# Designing a minibinder against a DUF2267 domain-containing protein from Rubrobacteraceae

Target, a DUF2267 domain-containing protein from Rubrobacteraceae: MQYEEFIDRVQQRAGLDSFSEAEETTQAVLTTLGEYLVGGEGLDLASQLPQGLAEHLRREPPDRPMIYSFPDFLQEIGEREGVNTDEASAHAHAVVSVLQEAVSEGEMDDVRRQFPSEFDPLFD

Starting design, a 68-residue minibinder: QRLTYRERYKRYNPEGKEIYLRMSEFAEKIQLLIVDLREQGEDELADEIHASAVEIQKEFFRLLRKYV

A model of the two together, with the target as the first chain:
Amino acid sequence: MQYEEFIDRVQQRAGLDSFSEAEETTQAVLTTLGEYLVGGEGLDLASQLPQGLAEHLRREPPDRPMIYSFPDFLQEIGEREGVNTDEASAHAHAVVSVLQEAVSEGEMDDVRRQFPSEFDPLFD
Amino acid sequence: QRLTYRERYKRYNPEGKEIYLRMSEFAEKIQLLIVDLREQGEDELADEIHASAVEIQKEFFRLLRKYV
Repeated sequence: MQYEEFIDRVQQRAGLDSFSEAEETTQAVLTTLGEYLVGGEGLDLASQLPQGLAEHLRREPPDRPMIYSFPDFLQEIGEREGVNTDEASAHAHAVVSVLQEAVSEGEMDDVRRQFPSEFDPLFD
Repeated sequence: QRLTYRERYKRYNPEGKEIYLRMSEFAEKIQLLIVDLREQGEDELADEIHASAVEIQKEFFRLLRKYV
């Protein structure tokens, strides 16, 4: 899946008014996701995405995350976008739904395995 | 106003930055343990350890406030 198609799908599913807003939402979600993933999984995920998306998943020091609860994960996304947690939840779901279409099923299984059950709504 | 973890890191003095990085290494090891437990089918234990790790992490950030 190419960069522009990914962002177009995010815009449609998140109900965002512009391509630029969808880019910001995607960056916020993928950056927060990349801070959570361990064991090189963020790099494996990035390898299946175009460079404009992959870069958000590649951690640079000091990007190494602390452990997120699901509410804190959403709150972090909301702070990055400047939206409330309910909006961040909808945006995170939209981005992850497009991500599940863009990458292999095996890769998404590996990603899901890193999250506690409270995160299940993110992947539904 | 709540800061992101990256914004908090930028504010720490050199000692605080070092403690933050070591804490991040420890958090990574706990996450890898949690993943291993899920692979073994120990999902409930993994979730409980994850919840405890979140609380420990919050305490670390509270203590690091003095290293700004």

Every structure and every outcome below is computed, with binding judged from the predicted complexes; nothing here was measured.

1. The first incumbent is the starting design, and the first replacement is L21->T, in the binder's helix 2. Can a small, partly polar side chain stand in for leucine here?

Prediction: predicted affinity is essentially unchanged, so the incumbent stays. L21 packs against the target's P62, and T21 finds no lasting partner on the target. Elsewhere, the binder's Q31 gains an H-bond to the target's Y36. That gain may help offset the lost nonpolar contact.

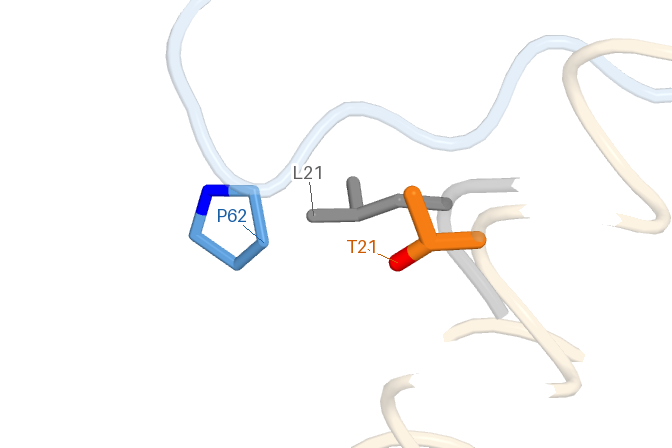
L21->T in the binder, with the old side chain in gray, the new one in orange and the target's P62 in blue. Each close-up shows one of several predicted models, with close polar atoms joined by dashes; the text goes by what most predictions agree on, which may be fewer bonds.

2. The next design combines T4->A in the N-terminal loop, E28->N in helix 2 and K58->Y in helix 3. What happens when two charged residues and a small polar one change together?

Prediction: no real difference in predicted affinity, and the incumbent is kept. A4 still packs on the target's E76 and also reaches E79. N28 gives up packing on V38 and a salt bridge with R64, and rests on P65 instead. Y58 replaces lysine's salt bridge to D72 with packing on D72 and H-bonds to S69 and D72. The binder's R6 also loses its salt bridge with D63, while Y5 gains packing and an H-bond at D72. New polar contacts may roughly balance the lost charge pairs, but the three effects cannot be separated.

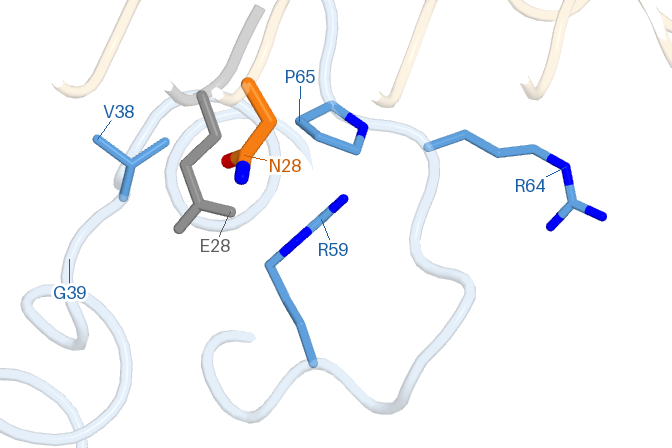
E28->N in the binder, near the target's V38, R64 and P65.

3. Two neighbors on helix 2 change next: L21->V plus S24->R. Does a long, charged side chain at position 24 bring anything when position 21 is trimmed?

Prediction: predicted affinity stays about level, and neither replacement is carried forward. V21 loses leucine's packing on the target's P62 and only brushes R64. S24 already packs on R64 and H-bonds to its backbone; R24 keeps both, and adds packing on M66 and an H-bond to the backbone of P65. Farther along, the binder's R38 loses its contacts with R113, and D47 loses its H-bond to S117. Arginine's extra reach may be offset by those losses.

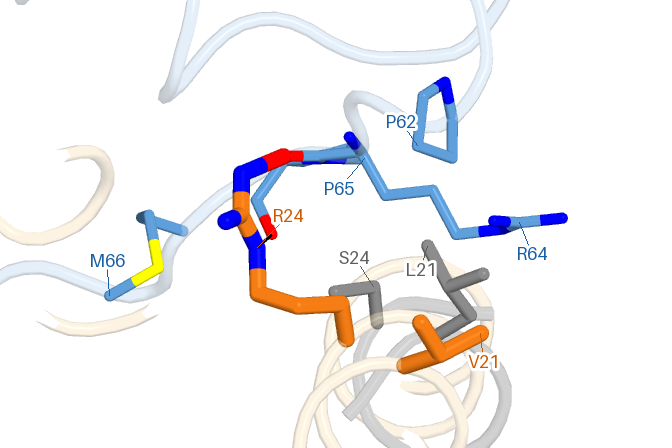
S24->R and L21->V in the binder, near the target's P62, R64, P65 and M66.

4. Helix 2 also carries Y20 and M23, and this design makes Y20->Q plus M23->W. What does moving the aromatic ring from one position to the other do?

Prediction: lower predicted affinity, so the incumbent holds. Y20 packs on the target's M66, but Q20 has no steady contact. M23 merely grazes M66, and W23 does not settle on the target either. Contacts made by the binder's Y5 with Y68, Y9 with P62 and Q57 with M66 disappear too. A likely factor is that glutamine is polar and has no ring to lay against M66, though the tryptophan may share the blame.

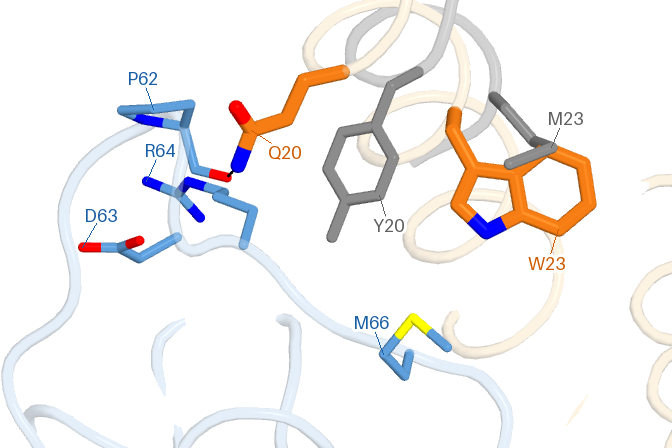
Y20->Q and M23->W in the binder, near the target's P62, D63, R64 and M66.

5. R6 sits in helix 1, and the only replacement in this design is R6->M. Does this position need its positive charge?

Prediction: there is next to no change in predicted affinity, and arginine remains in the incumbent. R6 forms a salt bridge with the target's D63. M6 cannot, but it packs on both P62 and D63. Methionine's nonpolar contact with the proline may make up for the lost charge pairing.

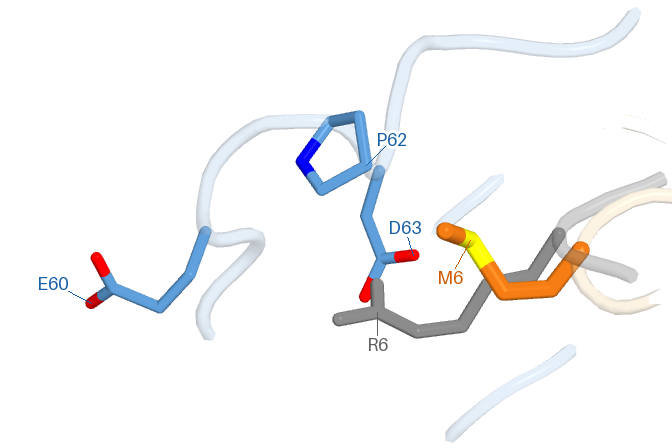
R6->M in the binder, near the target's E60, P62 and D63.

6. Q31->N, in the middle of helix 2, keeps the same amide group on a shorter side chain. Does the length matter?

Prediction: predicted affinity drops, and Q31 is retained. Glutamine packs on the target's Y36, V38 and I67, whereas asparagine holds on to V38 alone. The binder's H50 also loses packing on I67, and Q57 loses its contact with M66. Since the chemical group is the same, the shorter reach is the likeliest reason.

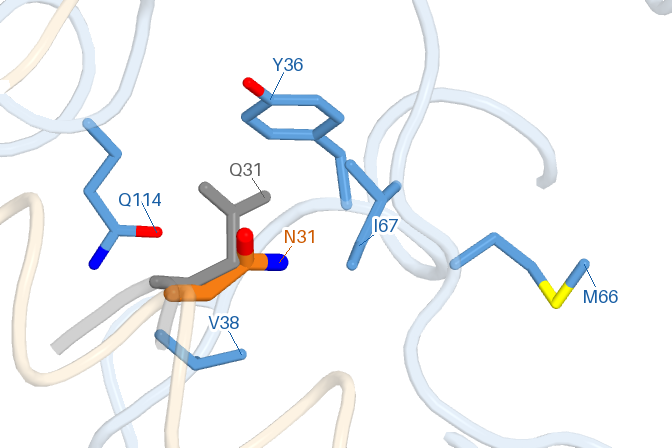
Q31->N in the binder, near the target's Y36, V38, M66, I67 and Q114.

7. Three helices are touched at once by E7->Q in helix 1, Q31->R in helix 2 and V54->I in helix 3. What do a lost negative charge, a longer basic side chain and a slightly larger nonpolar one do together?

Prediction: predicted affinity is higher, and all three replacements enter the new incumbent. E7 has no steady partner, while Q7 packs on the target's E79. R31 gives up packing on I67 but keeps Y36 and V38, and H-bonds to the backbone of Y36. I54 packs on I67 and S69 just as valine did. Some contacts fade, including the binder's R6 salt bridge with D63. Neutral glutamine probably sits more easily beside acidic E79 than glutamate would, but the gain belongs to the trio.

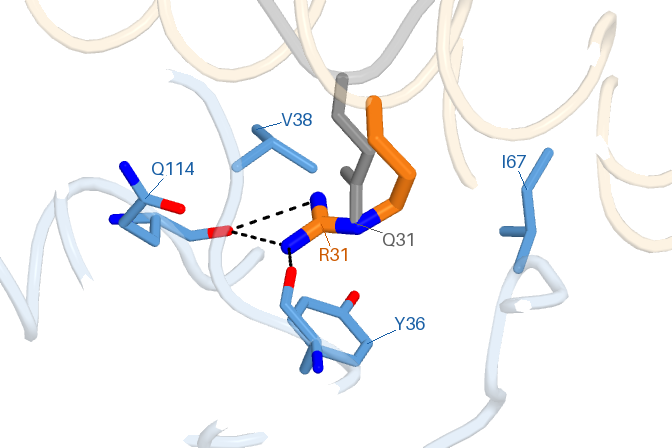
Q31->R in the binder, near the target's Y36, V38, I67 and Q114.

8. Working from that incumbent, the next design makes S24->A and L32->I in helix 2, plus L63->F in helix 3. Are these modest changes of size and shape tolerated?

Prediction: the design falls behind, with lower predicted affinity, and none of the three is kept. S24 packs on the target's R64 and M66, but A24 only skims them. I32 still packs on V38, as leucine does, and position 63 has no steady target contact before or after. Alanine's smaller side chain may explain the weaker hold at R64 and M66, though the other two replacements cannot be cleared.

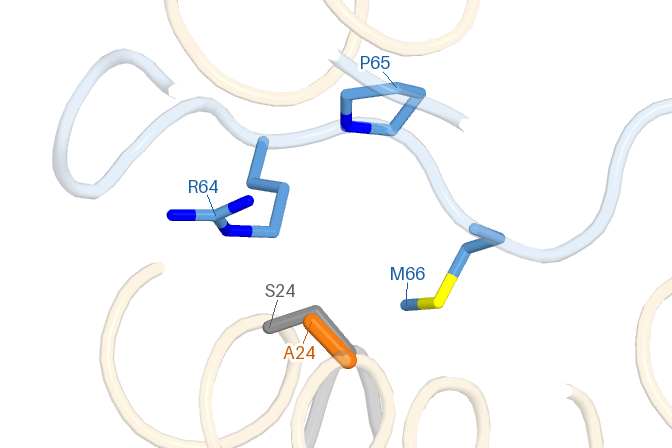
S24->A in the binder, near the target's R64, P65 and M66.

9. This design pairs R2->S in the N-terminal loop with Q7->F in helix 1. Can this end of the binder do with less charge and more aromatic surface?

Prediction: predicted affinity is lower, leaving R2 and Q7 in place. The binder's backbone at position 2 H-bonds to the target's Q75 with either residue. Q7 packs on E79, while F7 hardly meets it. The binder's Y5 also loses packing on D72, and R6 loses packing on E76. R2->S removes a positive charge near the acidic D72, E76 and E79, which may contribute, but the pair was not split.

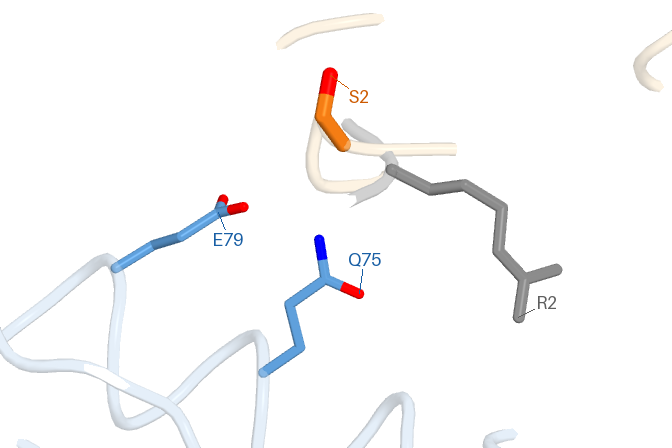
R2->S in the binder, near the target's Q75 and E79.

10. Y5->L in helix 1 joins S24->D and R31->K in helix 2. How does the binder fare with a ring removed, an acid added and one basic residue exchanged for another?

Prediction: this combination loses predicted affinity, and the incumbent is unchanged. Y5 packs on the target's M66, Y68 and D72 and H-bonds to D72; L5 packs on E35, D63 and M66. D24 trades R64 and M66 for P65. K31 keeps arginine's H-bond to the backbone of Y36 and its packing on Y36 and V38, and adds I67. Leucine has neither a ring nor a hydroxyl to replace what Y5 offers, which may be part of the loss. Which replacement costs most is unresolved.

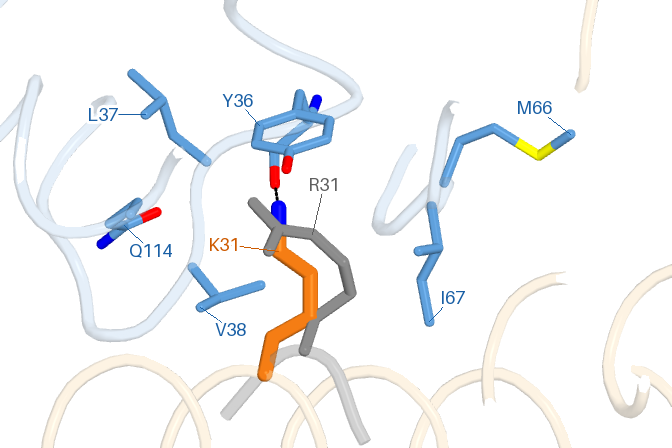
R31->K in the binder, near the target's Y36, V38, I67 and Q114.

11. Both replacements now fall in helix 3: D47->E, which lengthens an acid, plus F61->A, which removes a ring. Does either end of the helix depend on the original side chain?

Prediction: predicted affinity barely moves, and the incumbent carries on with D47 and F61. E47 keeps aspartate's H-bonds to the target's S117 and to its backbone, and adds packing on P116. A61 loses phenylalanine's packing on M66. The binder's H50 gains an H-bond to Y36, while Y5 loses its contacts with D72. Keeping the acid at 47 may help hold the design level, though these other shifts could be offsetting one another.

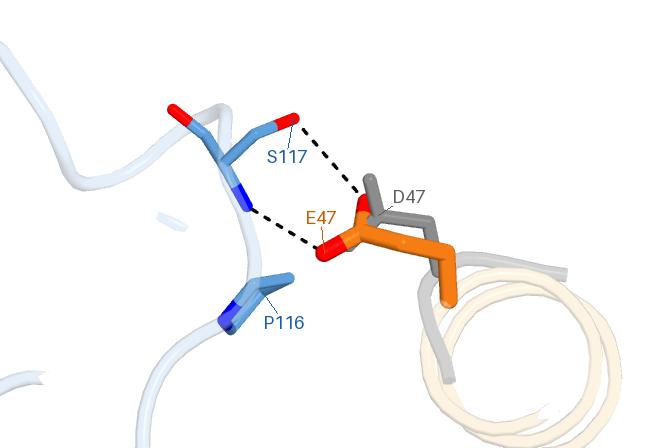
D47->E in the binder, near the target's P116 and S117.

12. D47->E returns, now with L32->M in helix 2 and A53->S in helix 3. What happens when the longer acid has different company?

Prediction: another near tie in predicted affinity, so nothing is carried forward. M32 packs on the target's V38 as leucine does, and S53 grazes I67 just as alanine does. E47 again keeps both H-bonds at S117 and packs on P116 and S117. The binder's S24 gains an H-bond to the backbone of R64, while H50 loses one to the backbone of Y68. Such similar side chains making such similar contacts may be why little changes.

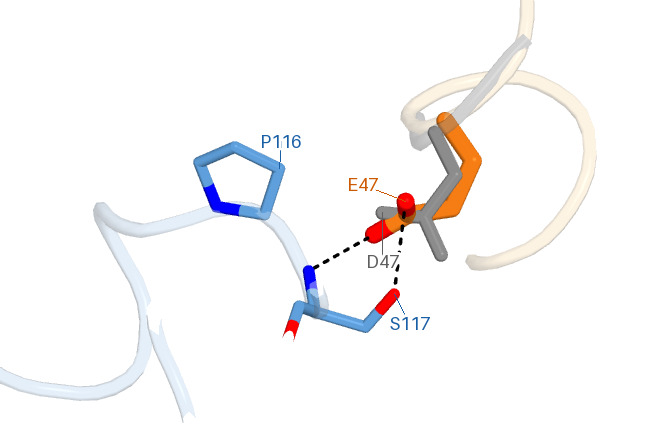
D47->E in the binder, near the target's P116 and S117, this time alongside L32->M and A53->S.

13. K58->R, in helix 3, is tested alone. Does it matter which positively charged residue sits here?

Prediction: predicted affinity is lower with arginine, and lysine stays. Neither K58 in the incumbent nor R58 has a steady contact with the target. The one listed change is a new salt bridge between the binder's E28 and the target's R59, which would not be expected to hurt. The contacts do not explain this result.

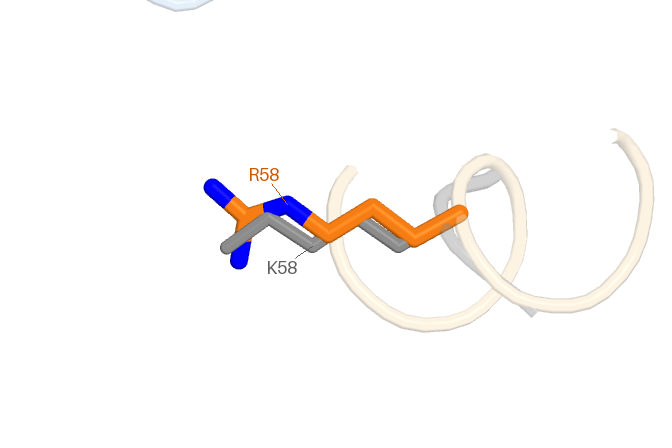
K58->R in the binder, with no target residue close enough to be drawn.

14. Two charged residues on helix 2 become uncharged here: E28->Y plus R38->L. Does the target prefer charge or nonpolar surface along this helix?

Prediction: predicted affinity rises, and both replacements join the incumbent. E28 only grazes the target's V38, while Y28 packs on V38, P62 and P65. R38 H-bonds to the backbone of R113 and F115 and packs on both; L38 loses the H-bonds but packs on R113, Q114, F115 and P116. A few contacts are given up elsewhere, among them the binder's T4 H-bond to E76. The broader nonpolar contact probably suits V38, the prolines and F115, although this design alone cannot divide the credit.

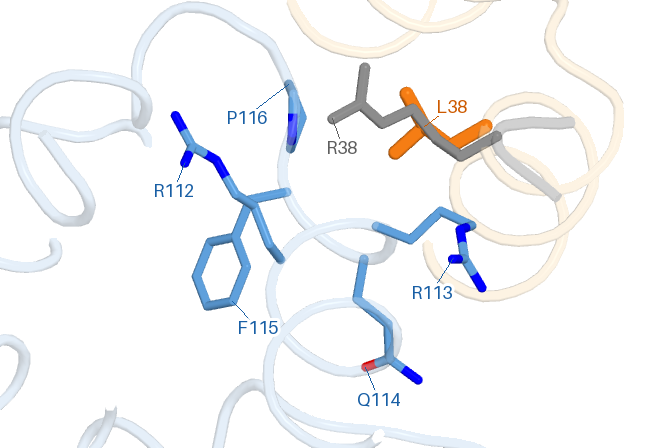
R38->L in the binder, near the target's R113, Q114, F115 and P116.

15. One replacement lands in each helix: R6->N in helix 1, A27->M in helix 2 and I54->Y in helix 3. Can the binder absorb a lost charge and two larger side chains?

Prediction: the result is lower predicted affinity, and the incumbent keeps R6, A27 and I54. R6 forms a salt bridge with the target's E76 and packs on R80, despite the like charge there; N6 H-bonds to R64 instead. M27 packs on M66 and I67, as alanine does. Y54 gives up Y68 but gains packing and an H-bond at D72. Losing the charge at position 6 may contribute, but R6->M cost little in an earlier incumbent, so the cause stays open.

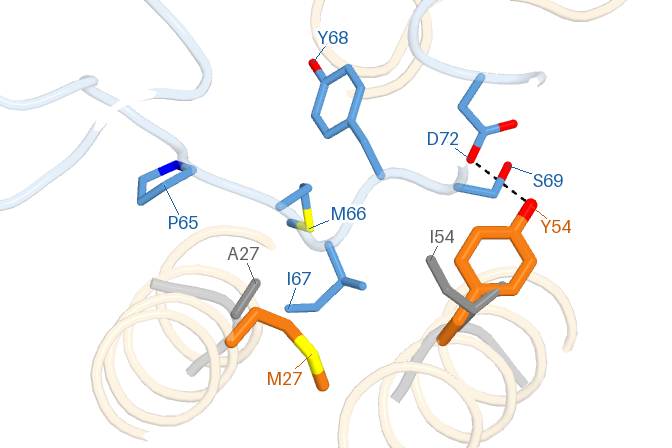
I54->Y and A27->M in the binder, near the target's M66, I67, Y68, S69 and D72.

16. F61->V in helix 3 puts a smaller nonpolar side chain where a ring was. Is the ring worth keeping?

Prediction: no, predicted affinity is higher with valine, and V61 enters the incumbent. F61 packs on the target's M66, while V61 has no steady target contact. The improvement therefore does not come from a direct contact at 61. Around it, the binder's E25 gains a salt bridge with R64, Y28 packs on R64 and L21 packs on D63, while Y5 loses its contacts with D72. The new pairing of opposite charges at R64 may be part of the benefit.

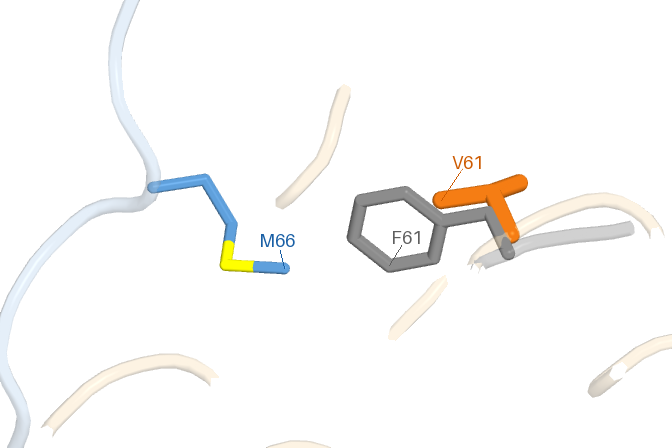
F61->V in the binder, near the target's M66.

17. Asparagine goes in at three places: M23->N and L38->N in helix 2, and H50->N in helix 3. How much does the interface rely on the side chains it replaces?

Prediction: predicted affinity is much lower, and all three are dropped. M23 packs on the target's M66, but N23 hardly reaches it. L38 packs on Q114, F115 and P116; N38 packs only on R113, though it H-bonds to the backbone of R113 and F115. H50 packs on P116 and E118 and H-bonds to E118, while N50 keeps only P116. The binder's E25 also loses its salt bridge with R64. Putting small polar groups where M23 and L38 supply nonpolar surface is a plausible cause, with the shares unknown.

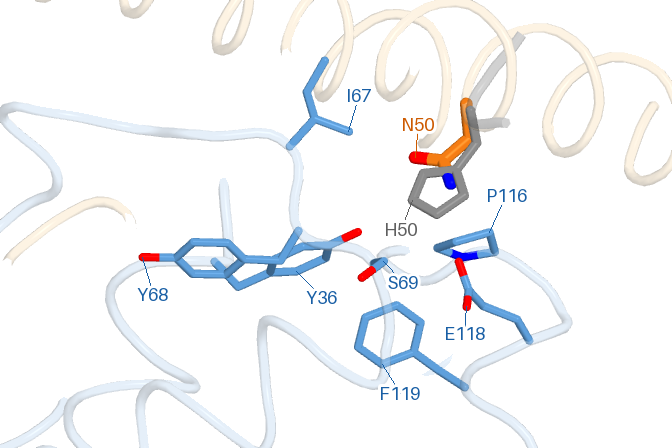
H50->N in the binder, near the target's P116 and E118.

18. Y28->E restores the starting residue at position 28 of helix 2 while leaving everything else in the incumbent alone. Does the tyrosine matter by itself?

Prediction: it appears to, because predicted affinity is lower with glutamate, and Y28 stays. Y28 packs on the target's V38 and R64 and H-bonds to R64. E28 forms a salt bridge with R64 but no longer packs on V38. The binder's L21, V35 and F60 also lose contacts with D63, V38 and M66, respectively. The charge pair probably does not make up for the lost nonpolar surface.

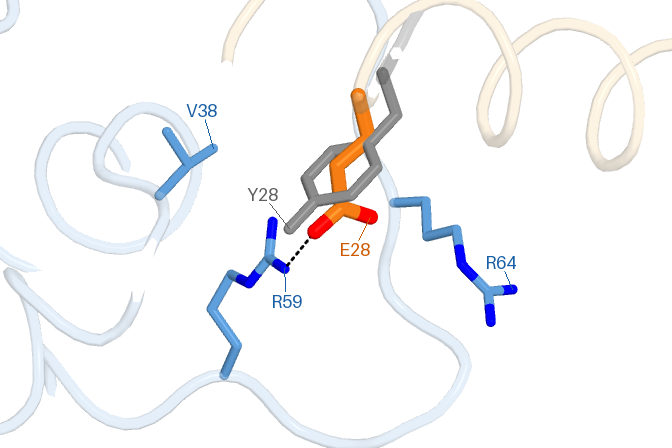
Y28->E in the binder, near the target's V38 and R64.

The overall best is the design that gained F61->V. It differs from the start by E7->Q, Y28 in place of E28, Q31->R, R38->L, V54->I and F61->V, and its predicted affinity is much higher than the starting design's.

Final design: QRLTYRQRYKRYNPEGKEIYLRMSEFAYKIRLLIVDLLEQGEDELADEIHASAIEIQKEFVRLLRKYV

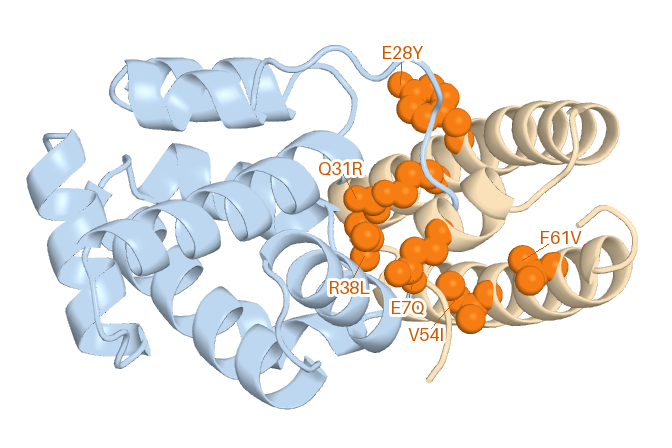
The whole final complex, with the target in pale blue, the binder in pale orange and the side chains that differ from the start as orange spheres.

## What this target wants from a binder

The predictions favor a helix 2 that presents mostly nonpolar surface, with polar groups at chosen points. Position 28 has the clearest support: tyrosine, packing on the target's V38 and R64, is favored over glutamate when tested alone. At 38, leucine against Q114, F115 and P116 looks favorable, and asparagine appears in the design that fell furthest, though neither was isolated. Y20 and M23 both meet M66, and the polar replacements tried there came in designs that lost ground. At 31, a side chain long enough to reach Y36 is favored: asparagine is too short, while arginine belongs to a winning trio.

At the N-terminal end, the target offers the acidic D72, E76 and E79. Basic residues at 2 and 6 and a neutral glutamine at 7 suit that chemistry, although R6->M was tolerated and the other evidence comes from combined replacements.

In helix 3, an acid at 47 keeps its H-bonds to S117, with aspartate and glutamate about equal. Isoleucine at 54 packs well on I67, Y68 and S69, and H50 reaches P116 and E118. Valine is favored over phenylalanine at 61, and lysine over arginine at 58, though direct contacts explain neither preference. Position 21 seems forgiving.

The predictions advise against shortening Q31, returning a charge to 28, or scattering small polar residues across the nonpolar contacts. They also warn against judging a replacement only by the contacts it makes itself: V61 touches nothing steadily, yet the design around it is predicted to bind better.